# Editing a minibinder against a helix-turn-helix protein

Our target is an HTH cro/C1-type domain-containing protein from Listeriaceae.

Here is its sequence: MPDLSGRLTVLREKQGWSKAETARRLGLKAPSTYGNWEYGIREPDLDTVRHIATLFDVSVDYLIGQNSEPSYKPVTTKEKNDIAKRIEKIIEDLRYEEHQHLNGEYLQEETSEFLMDSLEFTLKQARKLNS

And here is the 92-residue minibinder we start from: SEDDDEDEGSEEGLAFQADAREMLKESADKIEALMAEGEYSEEAEGEVLLPLLVKLVKKHPKRIGRMRRMVAKDYGDEFKDDLFERYEEAMQ

The site spans helices and loops of the target. It offers nonpolar surface at Pro31, Tyr39 and Ile41, a hydroxyl at Ser32, and positive charges at Lys19 and Arg42. Every structure and every change in binding we discuss is computed, not measured.

## R21N and D29P

We begin in the binder's first helix with R21N and D29P, and this design is predicted to bind far worse. Binder Arg21 hydrogen-bonds to the backbone of target Tyr39 and Gly40 and rests against Ile41, whereas asparagine only grazes that patch. Proline removes binder Asp29's salt bridge to target Arg42 and may also distort the helix. We cannot separate these effects, and we keep the starting design.

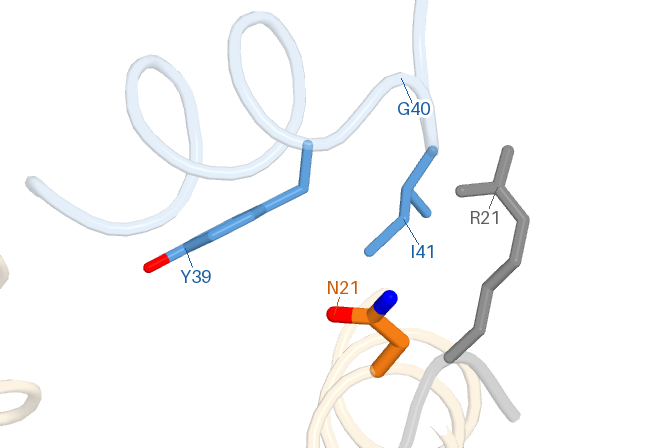
R21N beside target Tyr39, Gly40 and Ile41, with the old side chain gray, the new one orange and target residues blue. The close-ups each come from a single predicted structure, whose polar contacts are dashed; the description keeps to bonds found in a majority of the models.

## E32R and M70V

Together, E32R and M70V are predicted to destabilize the complex greatly. Beforehand, binder Glu32 forms a salt bridge with target Arg42, while binder Met70 just brushes target Tyr39. The variant cannot be placed reliably, so its contacts are unknown. Repulsion between the arginines is plausible, although the valine may contribute. Neither edit stays.

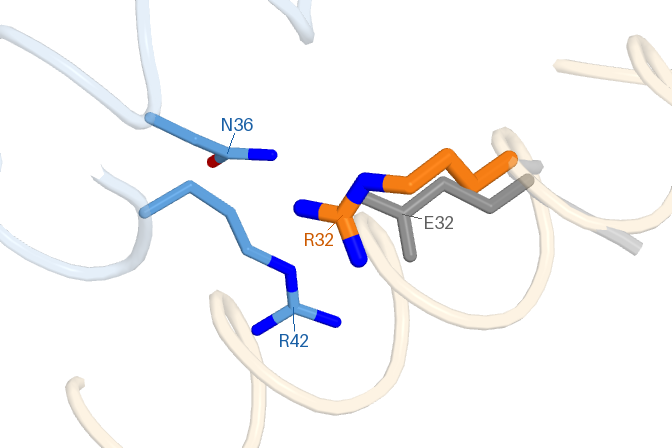
E32R near target Asn36 and Arg42, with the variant laid onto the earlier design's pose.

## I31V and E42L

With I31V and E42L, the design is predicted to bind better. Binder position 31 only skims target Ala30 and Ser32, before and after. In the second helix, however, Glu42 has no lasting contact, and its replacement leucine settles against target Pro31. A nonpolar side chain suits that ring, which could explain the gain, though the edits arrive together. We carry both forward in the best design so far.

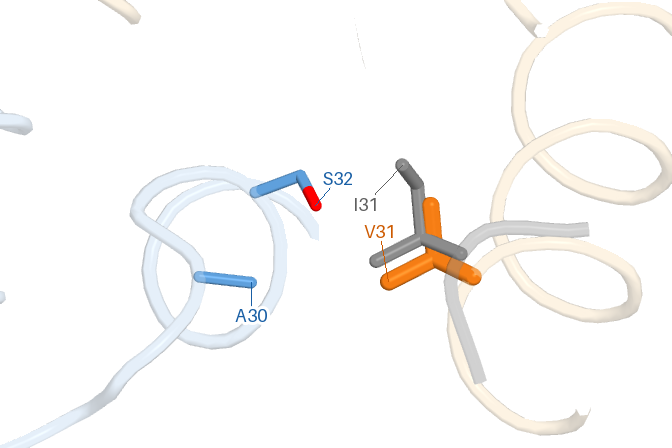
I31V beside target Ala30 and Ser32.

## R21L

R21L on its own leaves predicted binding about the same. Leucine gives up arginine's hydrogen bonds to the backbone of target Tyr39 and Gly40 but still lies against Ile41. Binder Met70, which leans on target Tyr39 in the best design so far, loses that contact. Apparently these interactions add little, or leucine's nonpolar contact compensates. We keep Arg21.

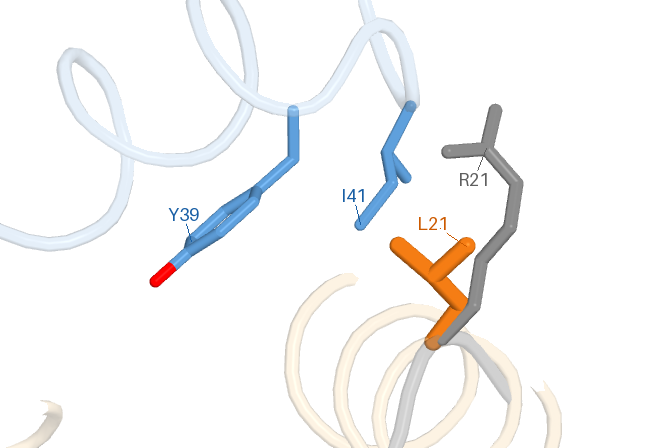
R21L near target Tyr39 and Ile41, with the old binder laid onto the new pose.

## K73D

In the third helix, K73D is predicted to stabilize the complex. Going into this edit, binder Lys73 lies against target Lys19, putting like charges close together. Aspartate forms a salt bridge with that lysine and also contacts target Ser18, while its backbone hydrogen-bonds to the backbone of Lys19 and Ala20. A short side chain without positive charge seems to let the main chains meet. Asp73 joins the best design so far.

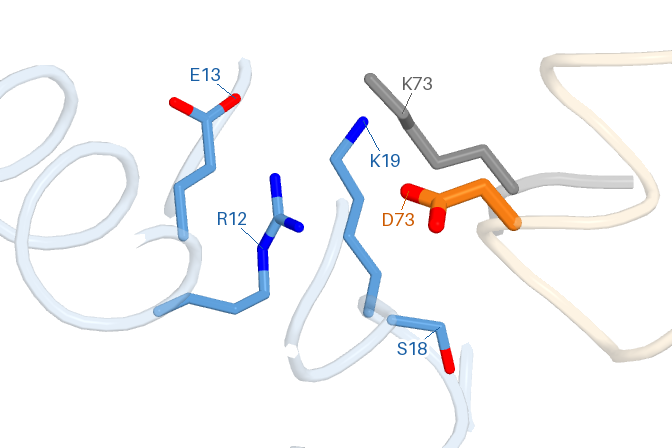
K73D with target Arg12, Glu13, Ser18 and Lys19.

## L42Y and E45Q

The design carrying L42Y and E45Q is predicted to bind much worse. Tyrosine still covers target Pro31, but glutamine loses binder Glu45's hydrogen bond to target Ser32, and binder Tyr40 leaves target Ala30. New hydrogen bonds, from binder Asp73 to the target Lys19 backbone and from binder Tyr75 to target Ser32, evidently do not compensate. Either the added bulk or the altered polar group could be responsible, and we drop both edits.

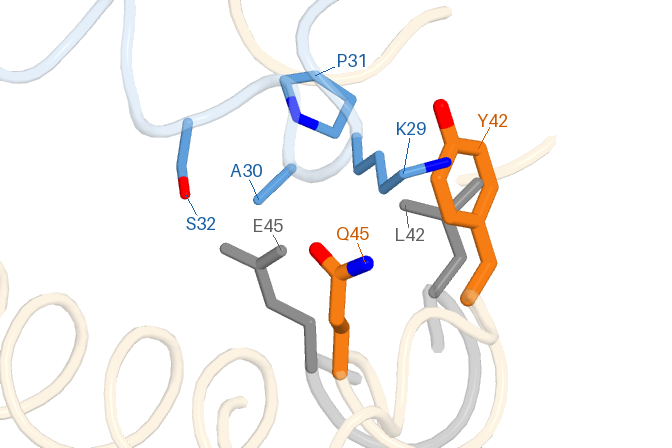
E45Q and L42Y beside target Lys29, Ala30, Pro31 and Ser32.

## D74P

Next comes D74P, which is predicted to destabilize the complex severely. Binder Asp74 forms a salt bridge with target Lys19, and it both touches and hydrogen-bonds to target Tyr39. Proline makes only glancing contacts. The binder's Leu42, Met70 and Asp73 also lose touch with target Pro31, Tyr39 and Ser18, respectively. The cost probably combines the missing carboxylate with a disturbed helix, so Asp74 stays.

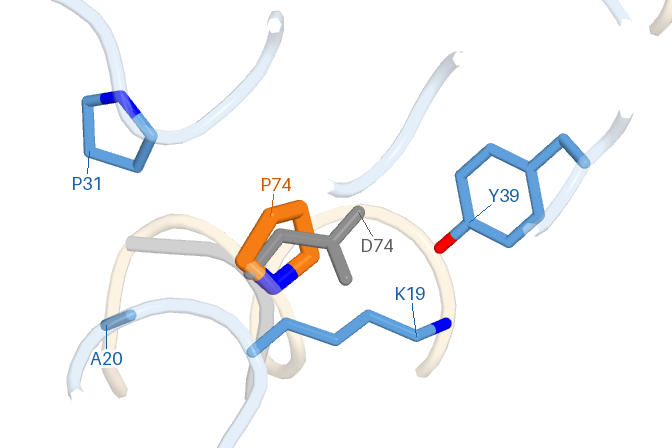
D74P among target Lys19, Ala20, Pro31 and Tyr39.

## Y75L

After Y75L, the design is predicted to bind about as well as before. Leucine sits against target Pro31 and Ser32 just as tyrosine does, suggesting that this spot needs some nonpolar bulk but no aromatic ring. Elsewhere, binder Glu32 adds close contact with target Arg42, and binder Met70 leaves target Tyr39. We retain Tyr75.

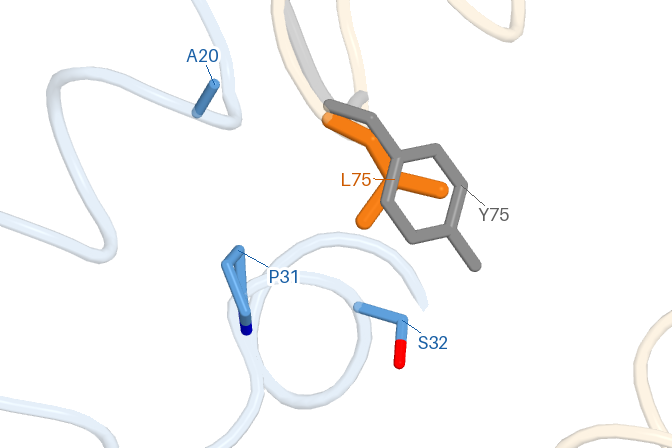
Y75L near target Ala20, Pro31 and Ser32.

## E45M and G76Q

Combining E45M with G76Q gives a design predicted to bind far worse. Methionine cannot reproduce binder Glu45's hydrogen bond to target Ser32. Binder Gly76, in a loop at the edge of target Ala20, may allow a backbone shape that glutamine disfavors. Both explanations are tentative, because the variant has no dependable modelled position on the target. We set it aside.

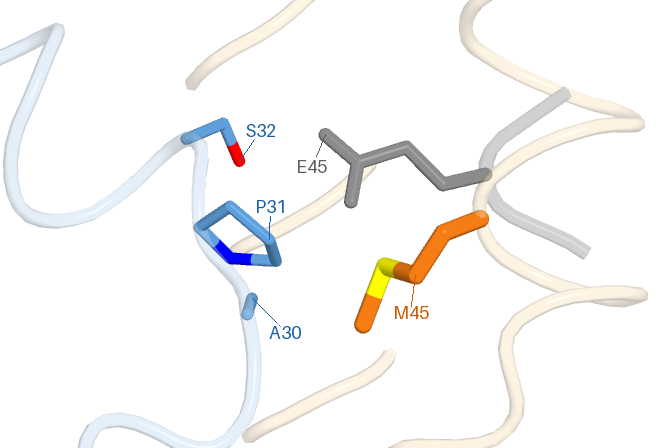
E45M near target Ala30, Pro31 and Ser32, with the variant laid onto the earlier design's pose.

## R21E

R21E reverses a charge, and the predicted stability of the complex is essentially unchanged. Glutamate loses the hydrogen bonds to the backbone of target Tyr39 and Gly40 but keeps contact with Ile41. Arginine, leucine and glutamate all fare alike, so reaching Ile41 may matter more than charge. The best design so far keeps Arg21.

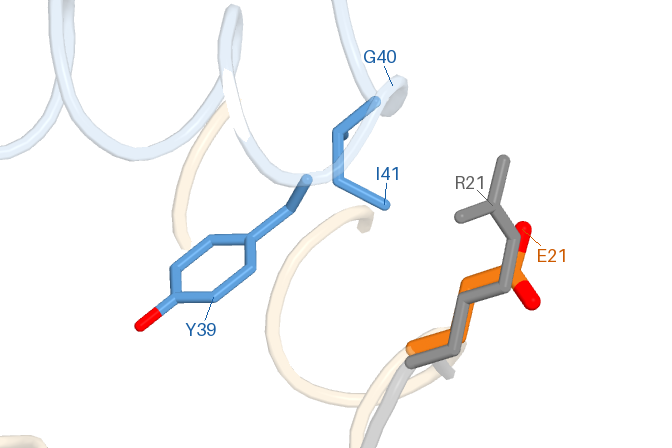
R21E beside target Tyr39, Gly40 and Ile41.

## D73Y and Y75S

The pair D73Y and Y75S is predicted to destabilize the complex sharply. Binder Tyr73 touches target Lys19, Pro31 and Ser32 and keeps a backbone hydrogen bond to Ala20, but cannot form aspartate's salt bridge. Binder Ser75 loses its predecessor's hold on Pro31 and Ser32.

The binder's Met70 and Asp74 gain contacts elsewhere, yet Asp74 loses its polar links to target Lys19 and Tyr39, and binder Leu42 leaves Pro31. Redistributing bulk seems to rearrange the interface, and we keep neither edit.

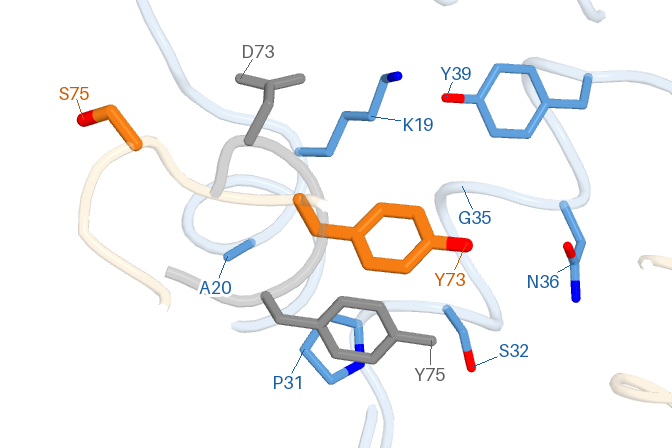
D73Y and Y75S among target residues including Lys19, Ala20, Pro31, Ser32 and Tyr39.

## E32D and D74M

With E32D and D74M, we get a design predicted to bind worse. The shorter binder Asp32 preserves the salt bridge to target Arg42. Binder Met74 lies against target Ser32, Gly35 and Tyr39, but gives up the salt bridge to Lys19 and the hydrogen bond to Tyr39. Binder Asp73 also slips off target Ser18. This points toward position 74 without isolating it. Both edits are dropped.

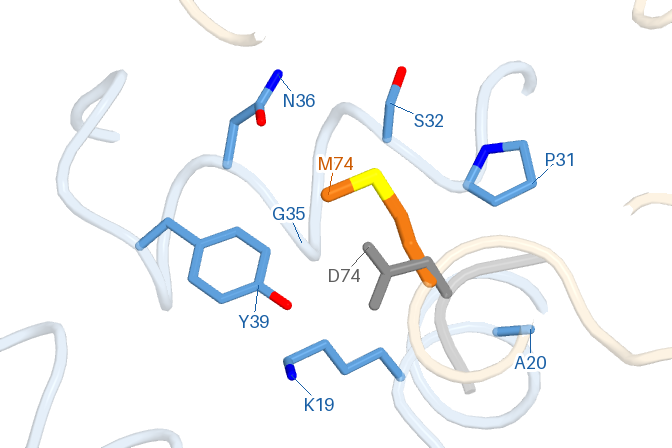
D74M among target residues including Lys19, Ser32, Gly35 and Tyr39.

## D73N

D73N makes no appreciable difference to predicted binding. Asparagine lacks the salt bridge to target Lys19, but keeps the Ser18 contact and the main-chain hydrogen bonds with Lys19 and Ala20, and adds a hydrogen bond to the Lys19 backbone. We can infer that a close backbone fit matters more here than negative charge. Asp73 remains.

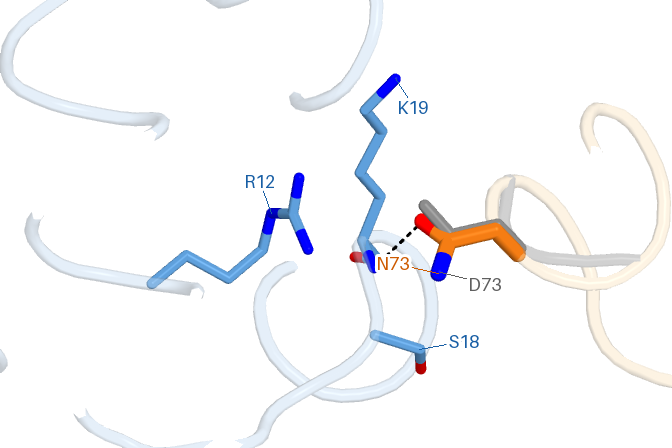
D73N beside target Arg12, Ser18 and Lys19.

## A33E and D73K

Now take A33E with D73K, a combination predicted to destabilize the complex. Binder position 33 makes no persistent target contact as either residue. The restored lysine at 73 hardly reaches target Lys19, losing the salt bridge and backbone hydrogen bonds, and binder Met70 parts from target Tyr39. Given the earlier K73D result, lysine is the likelier cause. We take neither edit forward.

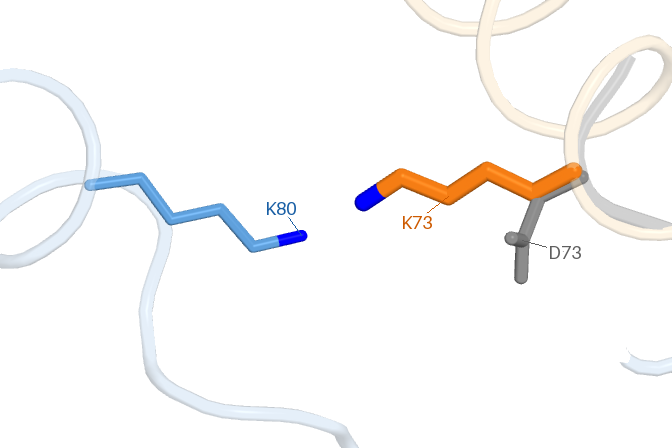
D73K with target Lys80, the old binder laid onto the new pose.

## E32L and L42D

E32L and L42D yield a design that is predicted to bind worse. Binder Leu32 cannot form glutamate's salt bridge with target Arg42, and binder Asp42 loses leucine's contact with target Pro31. The binder's Arg21 and Met70 also come away from target Ile41 and Tyr39. Each edit looks chemically mismatched to its partner, so either may contribute, and both are discarded.

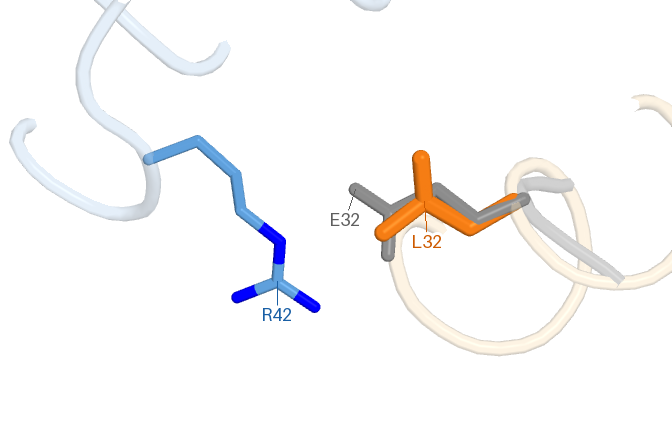
E32L beside target Arg42.

## V31I

V31I restores the starting residue and is predicted to bind about equally well. Either side chain only brushes target Ala30 and Ser32, though binder Glu32 gains close contact with target Arg42. This helps us interpret the earlier pairing of I31V and E42L: the benefit most likely comes from Leu42. We continue with Val31.

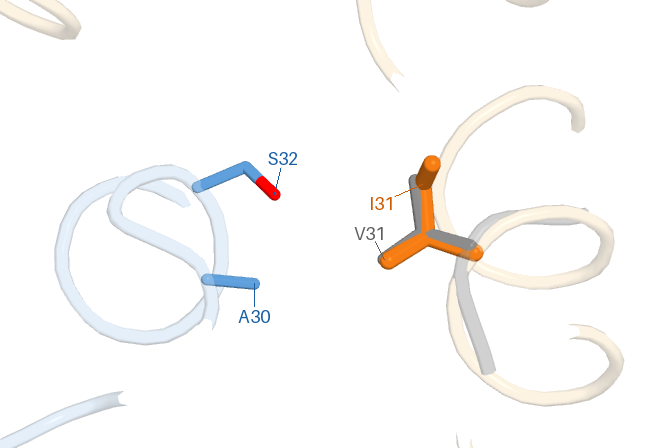
V31I near target Ala30 and Ser32.

## V57L and I64V

V57L and I64V are predicted neither to stabilize nor to destabilize the complex noticeably. These positions, in the binder's second and third helices, have no sustained contact with the target before or after. Such conservative swaps presumably leave the fold intact. The best design so far stands.

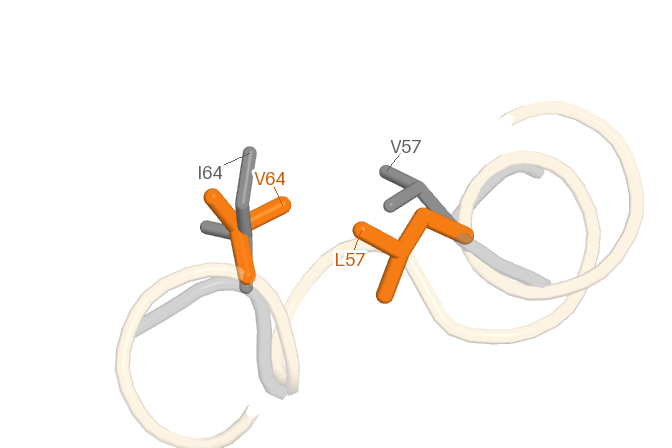
V57L and I64V, with no target residue close enough to be drawn.

## What this target wants from a binder

The best design overall carries I31V, E42L and K73D. It is predicted to bind far better than the start, and its interface is modelled with confidence.

Here is its sequence: SEDDDEDEGSEEGLAFQADAREMLKESADKVEALMAEGEYSLEAEGEVLLPLLVKLVKKHPKRIGRMRRMVADDYGDEFKDDLFERYEEAMQ

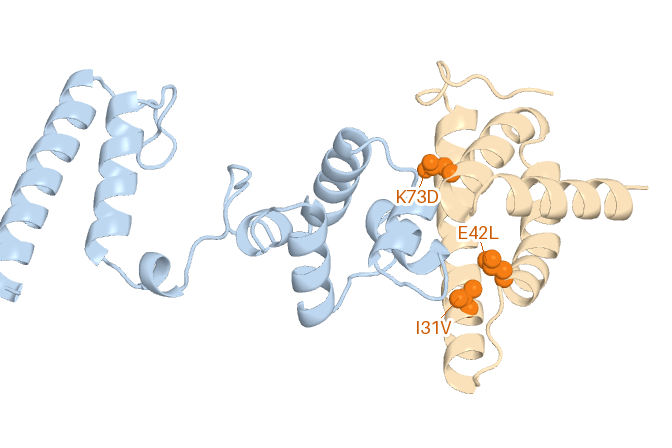
The whole final complex, with the target pale blue, the binder pale orange and the side chains that differ from the start as orange spheres.

Around target Lys19, the predictions favor a short polar residue at binder position 73, either aspartate or asparagine, next to an Asp74 that engages Lys19 and Tyr39. Around target Pro31, they favor leucine at binder position 42 and tyrosine or leucine at 75, with Glu45 bonding to target Ser32. Facing target Arg42, they favor acids at binder positions 29 and 32. Remember that the evidence for 29, 32 and 45 comes only from paired edits.

The binder's Arg21, Leu24 and Lys25 cover target Ile41. Position 21 also accepts leucine or glutamate, while the other two are untested. The predictions argue against positive charge at 73 or 32, proline in the contacting helices, and an acid at 42. In short, they favor nonpolar cover for the target's proline, and acidic or small polar partners for its basic residues.